The target is a head-tail adaptor protein from Ahrensia.

Target sequence: MMKPLYLDAGAFRDLLSMEQNDQIEDGYGGYVDDWSPVSQNWARIVPARADFSVRAEVNEANYTHIIDLRQPVAADVSMRFVAGGDTRHFTILAVYDPDETGRYLRCICRKEGESA

Starting minibinder: SRKREFFRKMSKIAKEVLEELGLSEEEREIVSSNEFPEHLDKYIEEQGYKASDEEIRKEVKKIAKEILAKN

Backbone model:
Amino acid sequence: MMKPLYLDAGAFRDLLSMEQNDQIEDGYGGYVDDWSPVSQNWARIVPARADFSVRAEVNEANYTHIIDLRQPVAADVSMRFVAGGDTRHFTILAVYDPDETGRYLRCICRKEGESA
Amino acid sequence: SRKREFFRKMSKIAKEVLEELGLSEEEREIVSSNEFPEHLDKYIEEQGYKASDEEIRKEVKKIAKEILAKN
Repeated sequence: MMKPLYLDAGAFRDLLSMEQNDQIEDGYGGYVDDWSPVSQNWARIVPARADFSVRAEVNEANYTHIIDLRQPVAADVSMRFVAGGDTRHFTILAVYDPDETGRYLRCICRKEGESA
Repeated sequence: SRKREFFRKMSKIAKEVLEELGLSEEEREIVSSNEFPEHLDKYIEEQGYKASDEEIRKEVKKIAKEILAKN
């Protein structure tokens, strides 16, 4: 059994919109993305460079942020997060339960447009 | 779409209002409960994704105060 993870409740201080991609045909035999909101969730957002222990754990070369949510939440790699007032979004690269207790869902994310 | 724009507006305004309230760290922990987004989701549905910024700001403040008062 993994050690339980105890995250400070006050660290979940960003209200993020979780969006689902409803792909729409473009009329040329292809698709375009159509993102629609499904829920709002308090989130703990940590830049990757600020959490060395997760960096050693994760095999994703280009992630920029760790976004933790409290369960229940149905986040998966087909979805994304958007912060209010921000024109960029967080693409979800991986999702897992960091301590397998059912309390948290850890999303490994890349903020689009970062470092451009 | 109107739903996407409304959700993003709600999220932006909620962040702004909570910052304006000047909450202590303890108060911020209390407001960050799952109850807050549950109340917001209910409000969004009741409004049919139509509300002015002023109405949204009032509702966010109301939800925060109700949650704080329980504690």

Every structure and every effect on binding described here comes from computation, not measurement.

The first step combined Ala14→Leu/Leu40→Ala/Asp41→Gly and ranked far worse than the starting design. The binder's Ala14, in helix 1, and Leu40 and Asp41, in helix 3, had only grazed the target around Leu15 and Gln40. The variant could not be placed reliably, and such light contacts do not explain why.

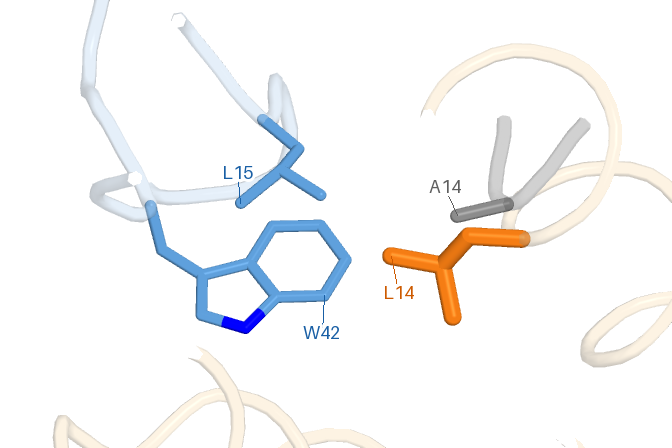
Ala14→Leu near target Leu15 and Trp42, with the old side chain gray, the new one orange and target residues blue. In every panel, a dashed line is a polar contact in that particular model; only those that persist from model to model count as bonds in the text.

With Glu25→Met, predicted affinity was far lower. Glu25, in helix 2, had formed a salt bridge with target Arg13, and no dependable binding mode remained. Methionine cannot pair with a positive charge, so the bridge was probably an important anchor.

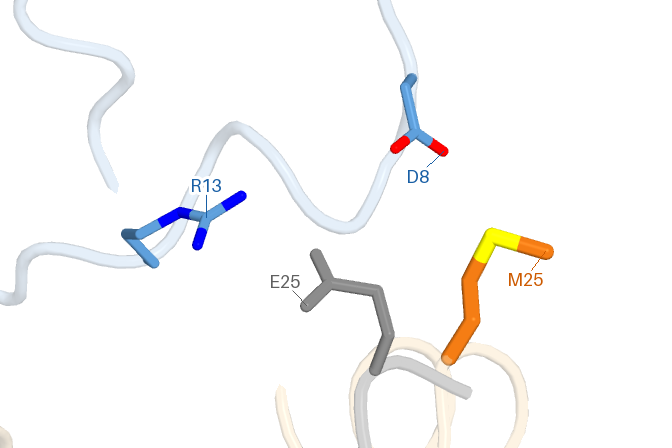
Glu25→Met with target Asp8 and Arg13.

Ala14→Phe, made alone, ranked worse and left the binder's position uncertain. Alanine had sat at the edge of target Leu15. A hydrophobic neighbor can invite a larger side chain, but here there may have been too little room for one.

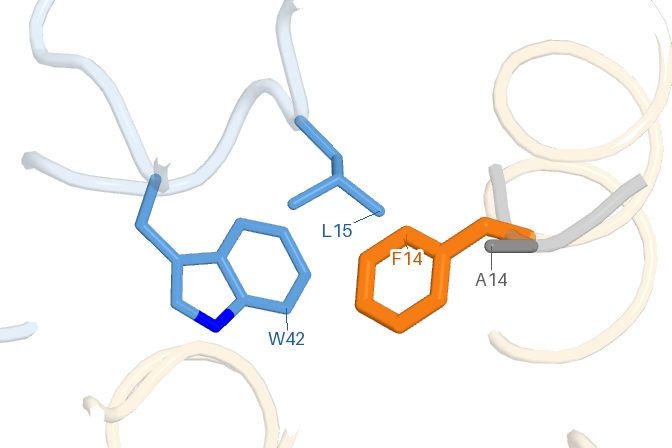
Ala14→Phe laid onto the earlier pose, near target Leu15 and Trp42.

Arg4→His/Phe7→Lys/Ser32→Val was strongly disfavored by the calculation. In helix 1, Arg4 had paired with target Asp34 and hydrogen-bonded to the Trp35 backbone, while Phe7 lay against target Pro37 and Gln40. The binder's loop residue Ser32 had hydrogen-bonded to the backbone of target Phe12. A charge, an aromatic ring and a hydroxyl went together, and any of these losses might account for the unsettled complex.

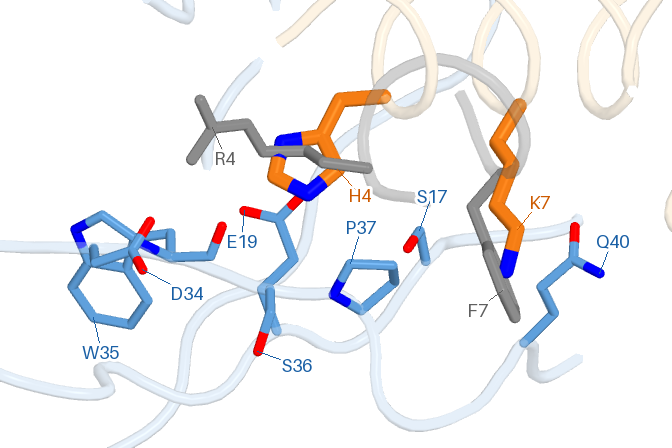
Arg4→His and Phe7→Lys with target Asp34, Trp35, Pro37 and Gln40.

Lys3→Arg/Arg8→Lys/Leu40→Ile was expected to be a much weaker binder, with no trustworthy placement. Lys3 and Leu40 had been marginal contacts, but Arg8, in helix 1, had formed a salt bridge with target Glu19 and rested on Val82. All three swaps were conservative, a reminder that keeping charge or hydrophobicity does not guarantee keeping geometry.

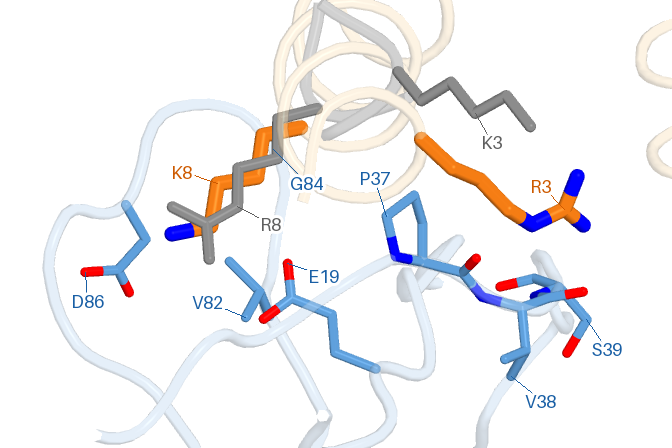
Arg8→Lys and Lys3→Arg laid onto the earlier pose, near target Glu19, Pro37 and Val82.

Asp41→Asn ranked better and became the running best. Aspartate had scarcely reached target Gln40, whereas asparagine hydrogen-bonded to its backbone. An amide can donate a hydrogen bond to a backbone carbonyl and a carboxylate cannot, which plausibly explains the gain. The binder's Phe7 and Met10 also made new contacts with Gln40, and its Val31 backbone bonded to target Trp42, although Ser32 slipped off that ring.

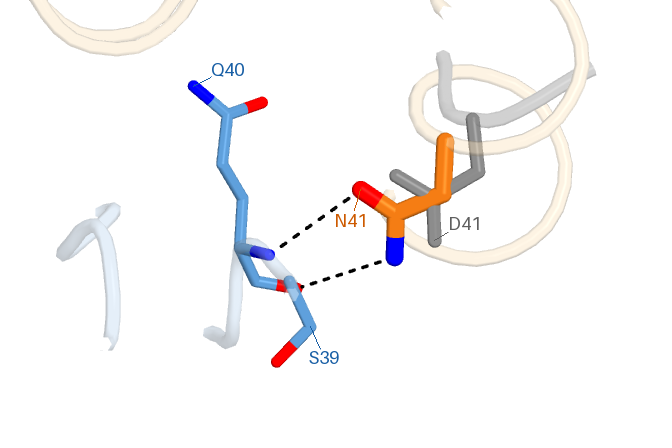
Asp41→Asn with target Ser39 and Gln40.

Arg28→Gln left predicted affinity about the same and was not kept. Arg28, in helix 2, had leaned on target Arg13 and Trp42 and hydrogen-bonded to the Arg13 backbone, at the price of bringing like charges together. Glutamine retained only the packing against Arg13. Relief from repulsion may have offset the lost contacts.

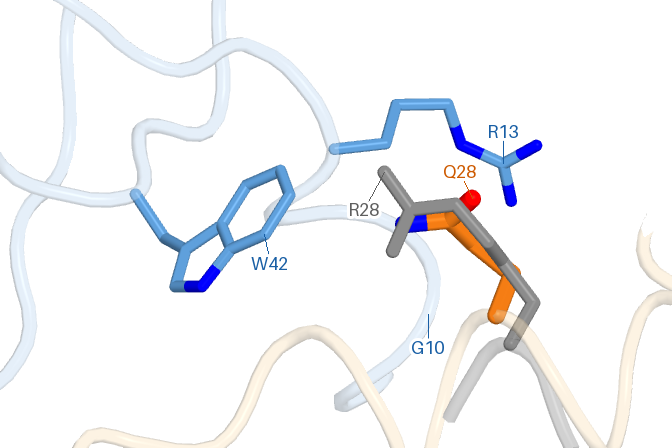
Arg28→Gln with target Gly10, Arg13 and Trp42.

Lys12→Gln/Val31→Asn ranked level with the running best, which stayed in place. In helix 1, Gln12 gave up most of lysine's contact with target Gly84 and Gly85. In helix 2, Asn31 settled against target Phe12 and Trp42, and its backbone bonded to Arg70 instead of Trp42. The binder's Lys15 lost its salt bridge to target Asp14, so contacts seem to have been traded with no net benefit.

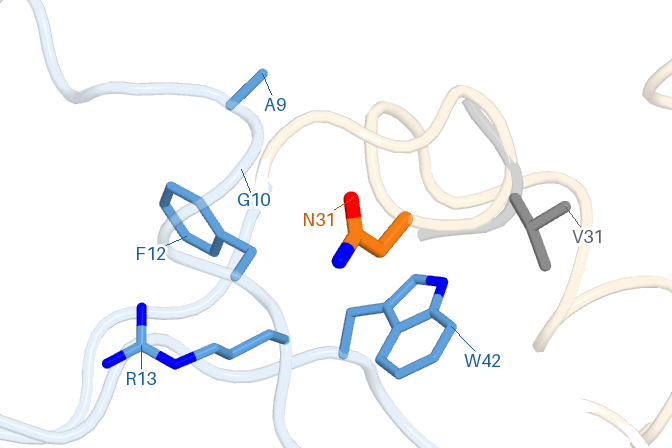
Val31→Asn near target Phe12, Arg13 and Trp42, with the old binder laid onto the new pose.

Arg28→Lys was predicted to destabilize the complex. Lysine held no lasting contact with the target, and the binder's Ser11 and Ser32 lost hydrogen bonds to target Gln40 and Phe12. Since neutral glutamine had been tolerated, contact with target Arg13 appeared to matter more here than positive charge.

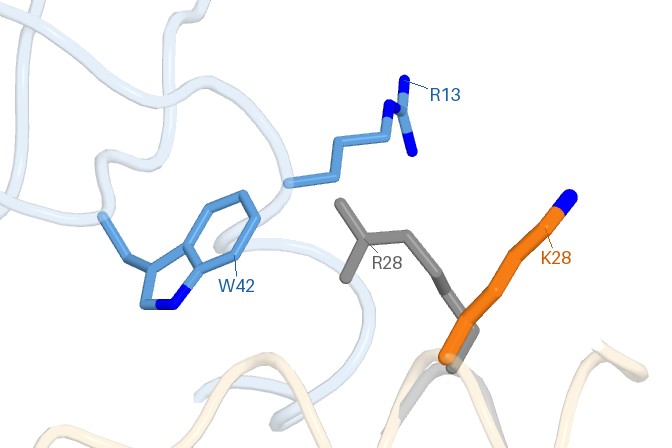
Arg28→Lys with target Arg13 and Trp42.

For Arg4→Tyr/Arg8→Gly/Phe36→Val, the ranking was far worse and the binding mode unresolved. Arg4 had been lying against target Glu19 and Pro37, Arg8 had paired with Glu19, and Phe36, in helix 3, had rested on target Trp42. Lost charges, lost aromatic packing or a helix-loosening glycine could each have contributed.

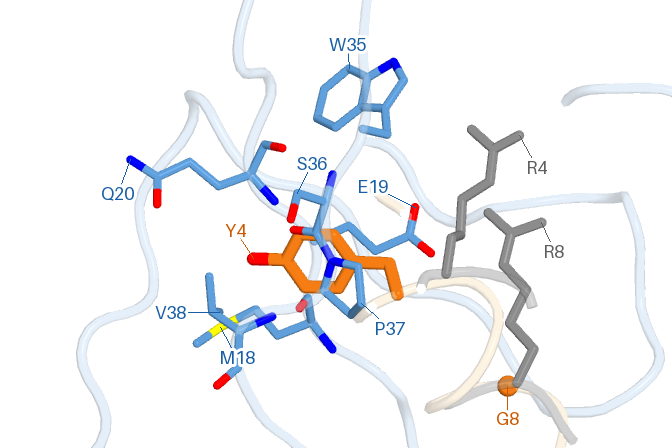
Arg4→Tyr and Arg8→Gly laid onto the earlier pose, near target Glu19, Trp35 and Pro37.

Arg4→Glu/Ala14→Arg gave much lower predicted affinity and no convincing complex. Glutamate would put a negative charge beside target Glu19, while arginine brought bulk to the position near target Leu15 where phenylalanine had already been disfavored. Either could have been responsible.

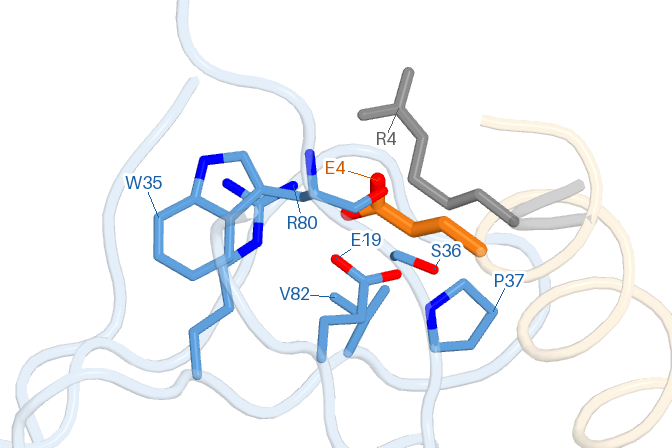
Arg4→Glu laid onto the earlier pose, near target Glu19, Pro37 and Arg80.

Lys15→Arg/Asn34→Glu made no appreciable difference to the ranking and was set aside. Glu34, in helix 3, turned a faint contact with target Arg70 into a salt bridge. Arg15, in helix 1, exchanged lysine's bridge to target Asp14 for a hydrogen bond to the Gly84 backbone. The new ion pair may simply have compensated for the old one.

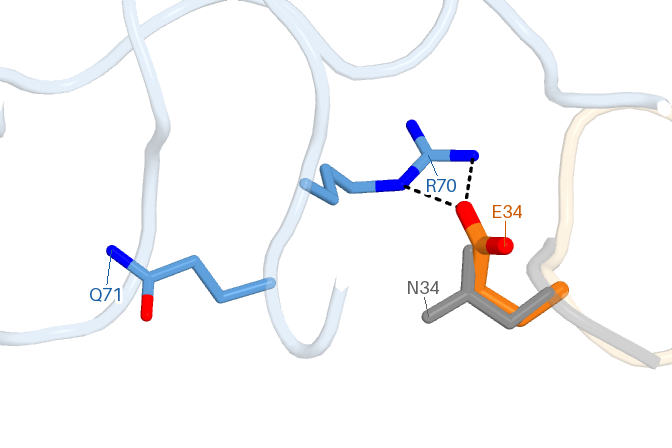
Asn34→Glu with target Arg70 and Gln71.

The calculation heavily disfavored Met10→Leu/Pro37→Tyr, finding no secure arrangement for it. The binder's Met10, in helix 1, had touched target Gln40, and its Pro37, in helix 3, had sat against target Trp42. Tyrosine may have been too large for that spot, though branched leucine could also have fitted poorly.

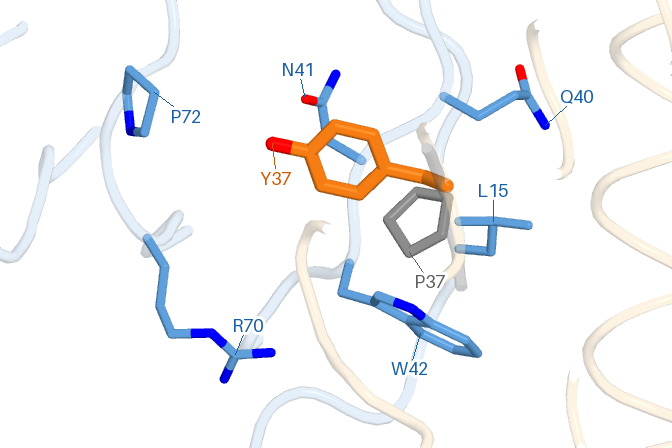
Pro37→Tyr with target Gln40, Asn41 and Trp42.

Glu29→Val/Ser33→Thr/Pro37→Asp was expected to bind about as well as the running best and was not adopted. Val29, in helix 2, removed a negative charge near target Asp8 and touched Ala9. Asp37 met target Asn41 and hydrogen-bonded to the Trp42 backbone. However, the loop's backbone bond to Trp42 disappeared with Thr33, and the binder's Met10 and Ser11 let go of target Gln40, perhaps cancelling those gains.

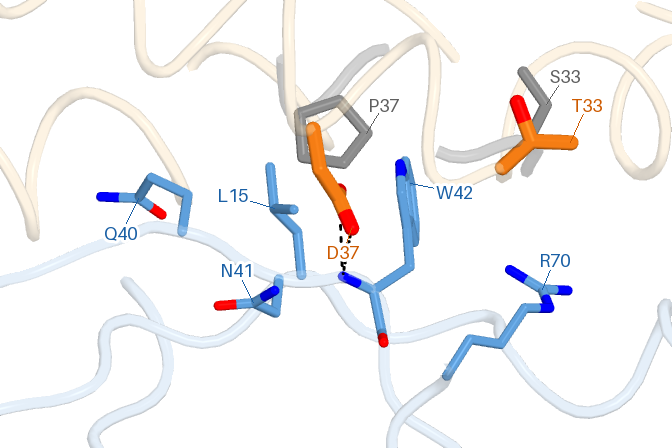
Pro37→Asp and Ser33→Thr with target Asn41, Trp42 and Arg70.

Arg4→Lys/Ser11→Glu ranked far better and took over as the running best. Ser11, in helix 1, had hydrogen-bonded to target Gln40. The longer glutamate lay against target Ala83 and bonded to the backbone of Gly84 and Gly85, a natural match because backbone NH groups in loops can cradle a carboxylate. Lys4 stayed on target Pro37 and engaged Trp35 through packing and a backbone hydrogen bond. The binder's Arg8 now paired with target Asp86, while its Lys15 parted from Asp14. Neither mutation was tested alone, so the credit belongs to the pair.

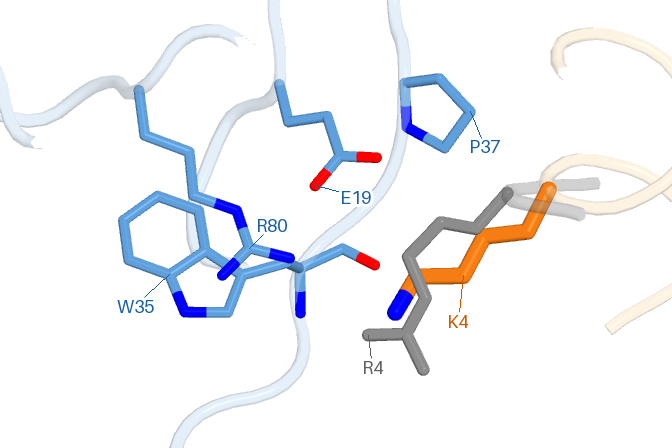
Arg4→Lys with target Glu19, Trp35, Pro37 and Arg80.

Glu11→Asp/Ser33→Glu/Asn41→Arg was predicted to destabilize the complex severely, and no reliable structure emerged. Aspartate may have been too short to reach the target's glycine loop. The other mutations altered Ser33, whose backbone had bonded to target Trp42, and replaced the compact amide that held the Gln40 backbone, so the cause could not be singled out.

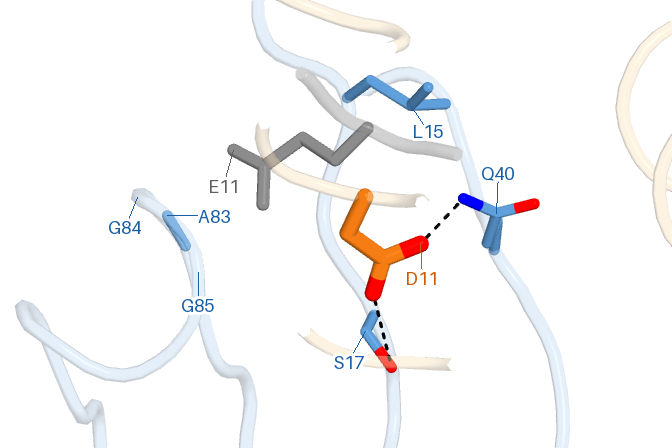
Glu11→Asp with target Ala83, Gly84 and Gly85.

With Arg8→Ala/Ser32→Tyr/Pro37→Thr, predicted affinity was higher, and the variant became the running best. Tyr32 gave up serine's hydrogen bond to target Phe12 but lay against Arg13 and Trp42, both good partners for an aromatic ring, and kept the backbone bond to Arg70. Thr37 added target Gln40 to proline's contacts with Asn41 and Trp42. Ala8 still touched target Gly85 but lost the salt bridge to Asp86, while the binder's Lys4 left the Trp35 backbone and paired with both Asp86 and Glu19. That handover may have made Arg8 dispensable, though the individual contributions remained unknown.

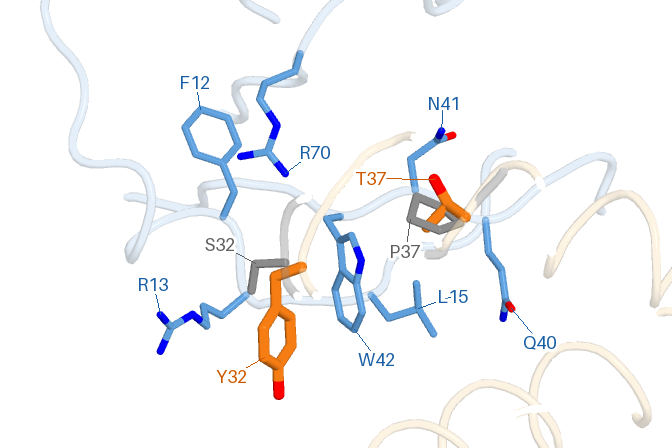
Ser32→Tyr and Pro37→Thr with target Arg13, Gln40, Asn41 and Trp42.

This was the best design overall. It carried Arg4→Lys/Arg8→Ala/Ser11→Glu/Ser32→Tyr/Pro37→Thr/Asp41→Asn and ranked far better than the start, with a confidently predicted interface.

Final sequence: SRKKEFFAKMEKIAKEVLEELGLSEEEREIVYSNEFTEHLNKYIEEQGYKASDEEIRKEVKKIAKEILAKN

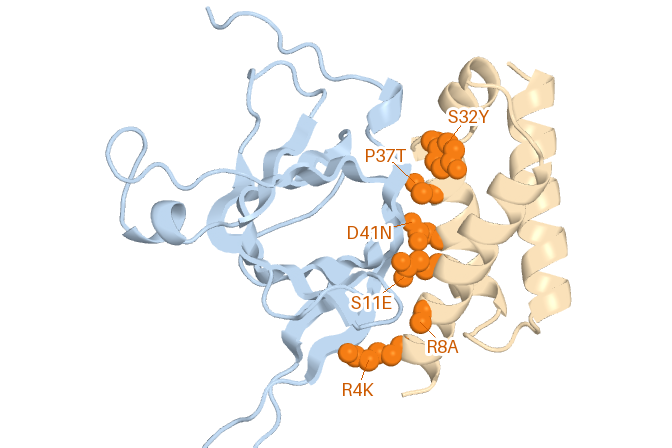
The final complex, with the target pale blue, the binder pale orange and side chains that differ from the start as orange spheres.

The predictions favored a binder that covered the target's strand from Pro37 to Trp42, with polar anchors around it. Binder Phe7 lay along target Pro37 to Gln40, and binder Leu18, Tyr32, Phe36 and a small Thr37 gathered around target Trp42. The best-supported choices, each tested alone, were an acid at binder position 25 facing target Arg13, an amide rather than an acid at 41 for the Gln40 backbone, and arginine or glutamine at 28 to stay against Arg13. Favored only in combination were lysine at 4 near target Glu19 and Asp86, glutamate at 11 for the Gly84–Gly85 backbone, alanine at 8, tyrosine at 32 and threonine at 37.

The calculation argued against enlarging binder Ala14, replacing Glu25 with a nonpolar side chain and putting lysine at 28. More tentatively, because other mutations accompanied them, it disfavored losing the positive charge at 4 or the ring at 7 or 36, shortening Glu11, and placing a bulky side chain at 37 or 41.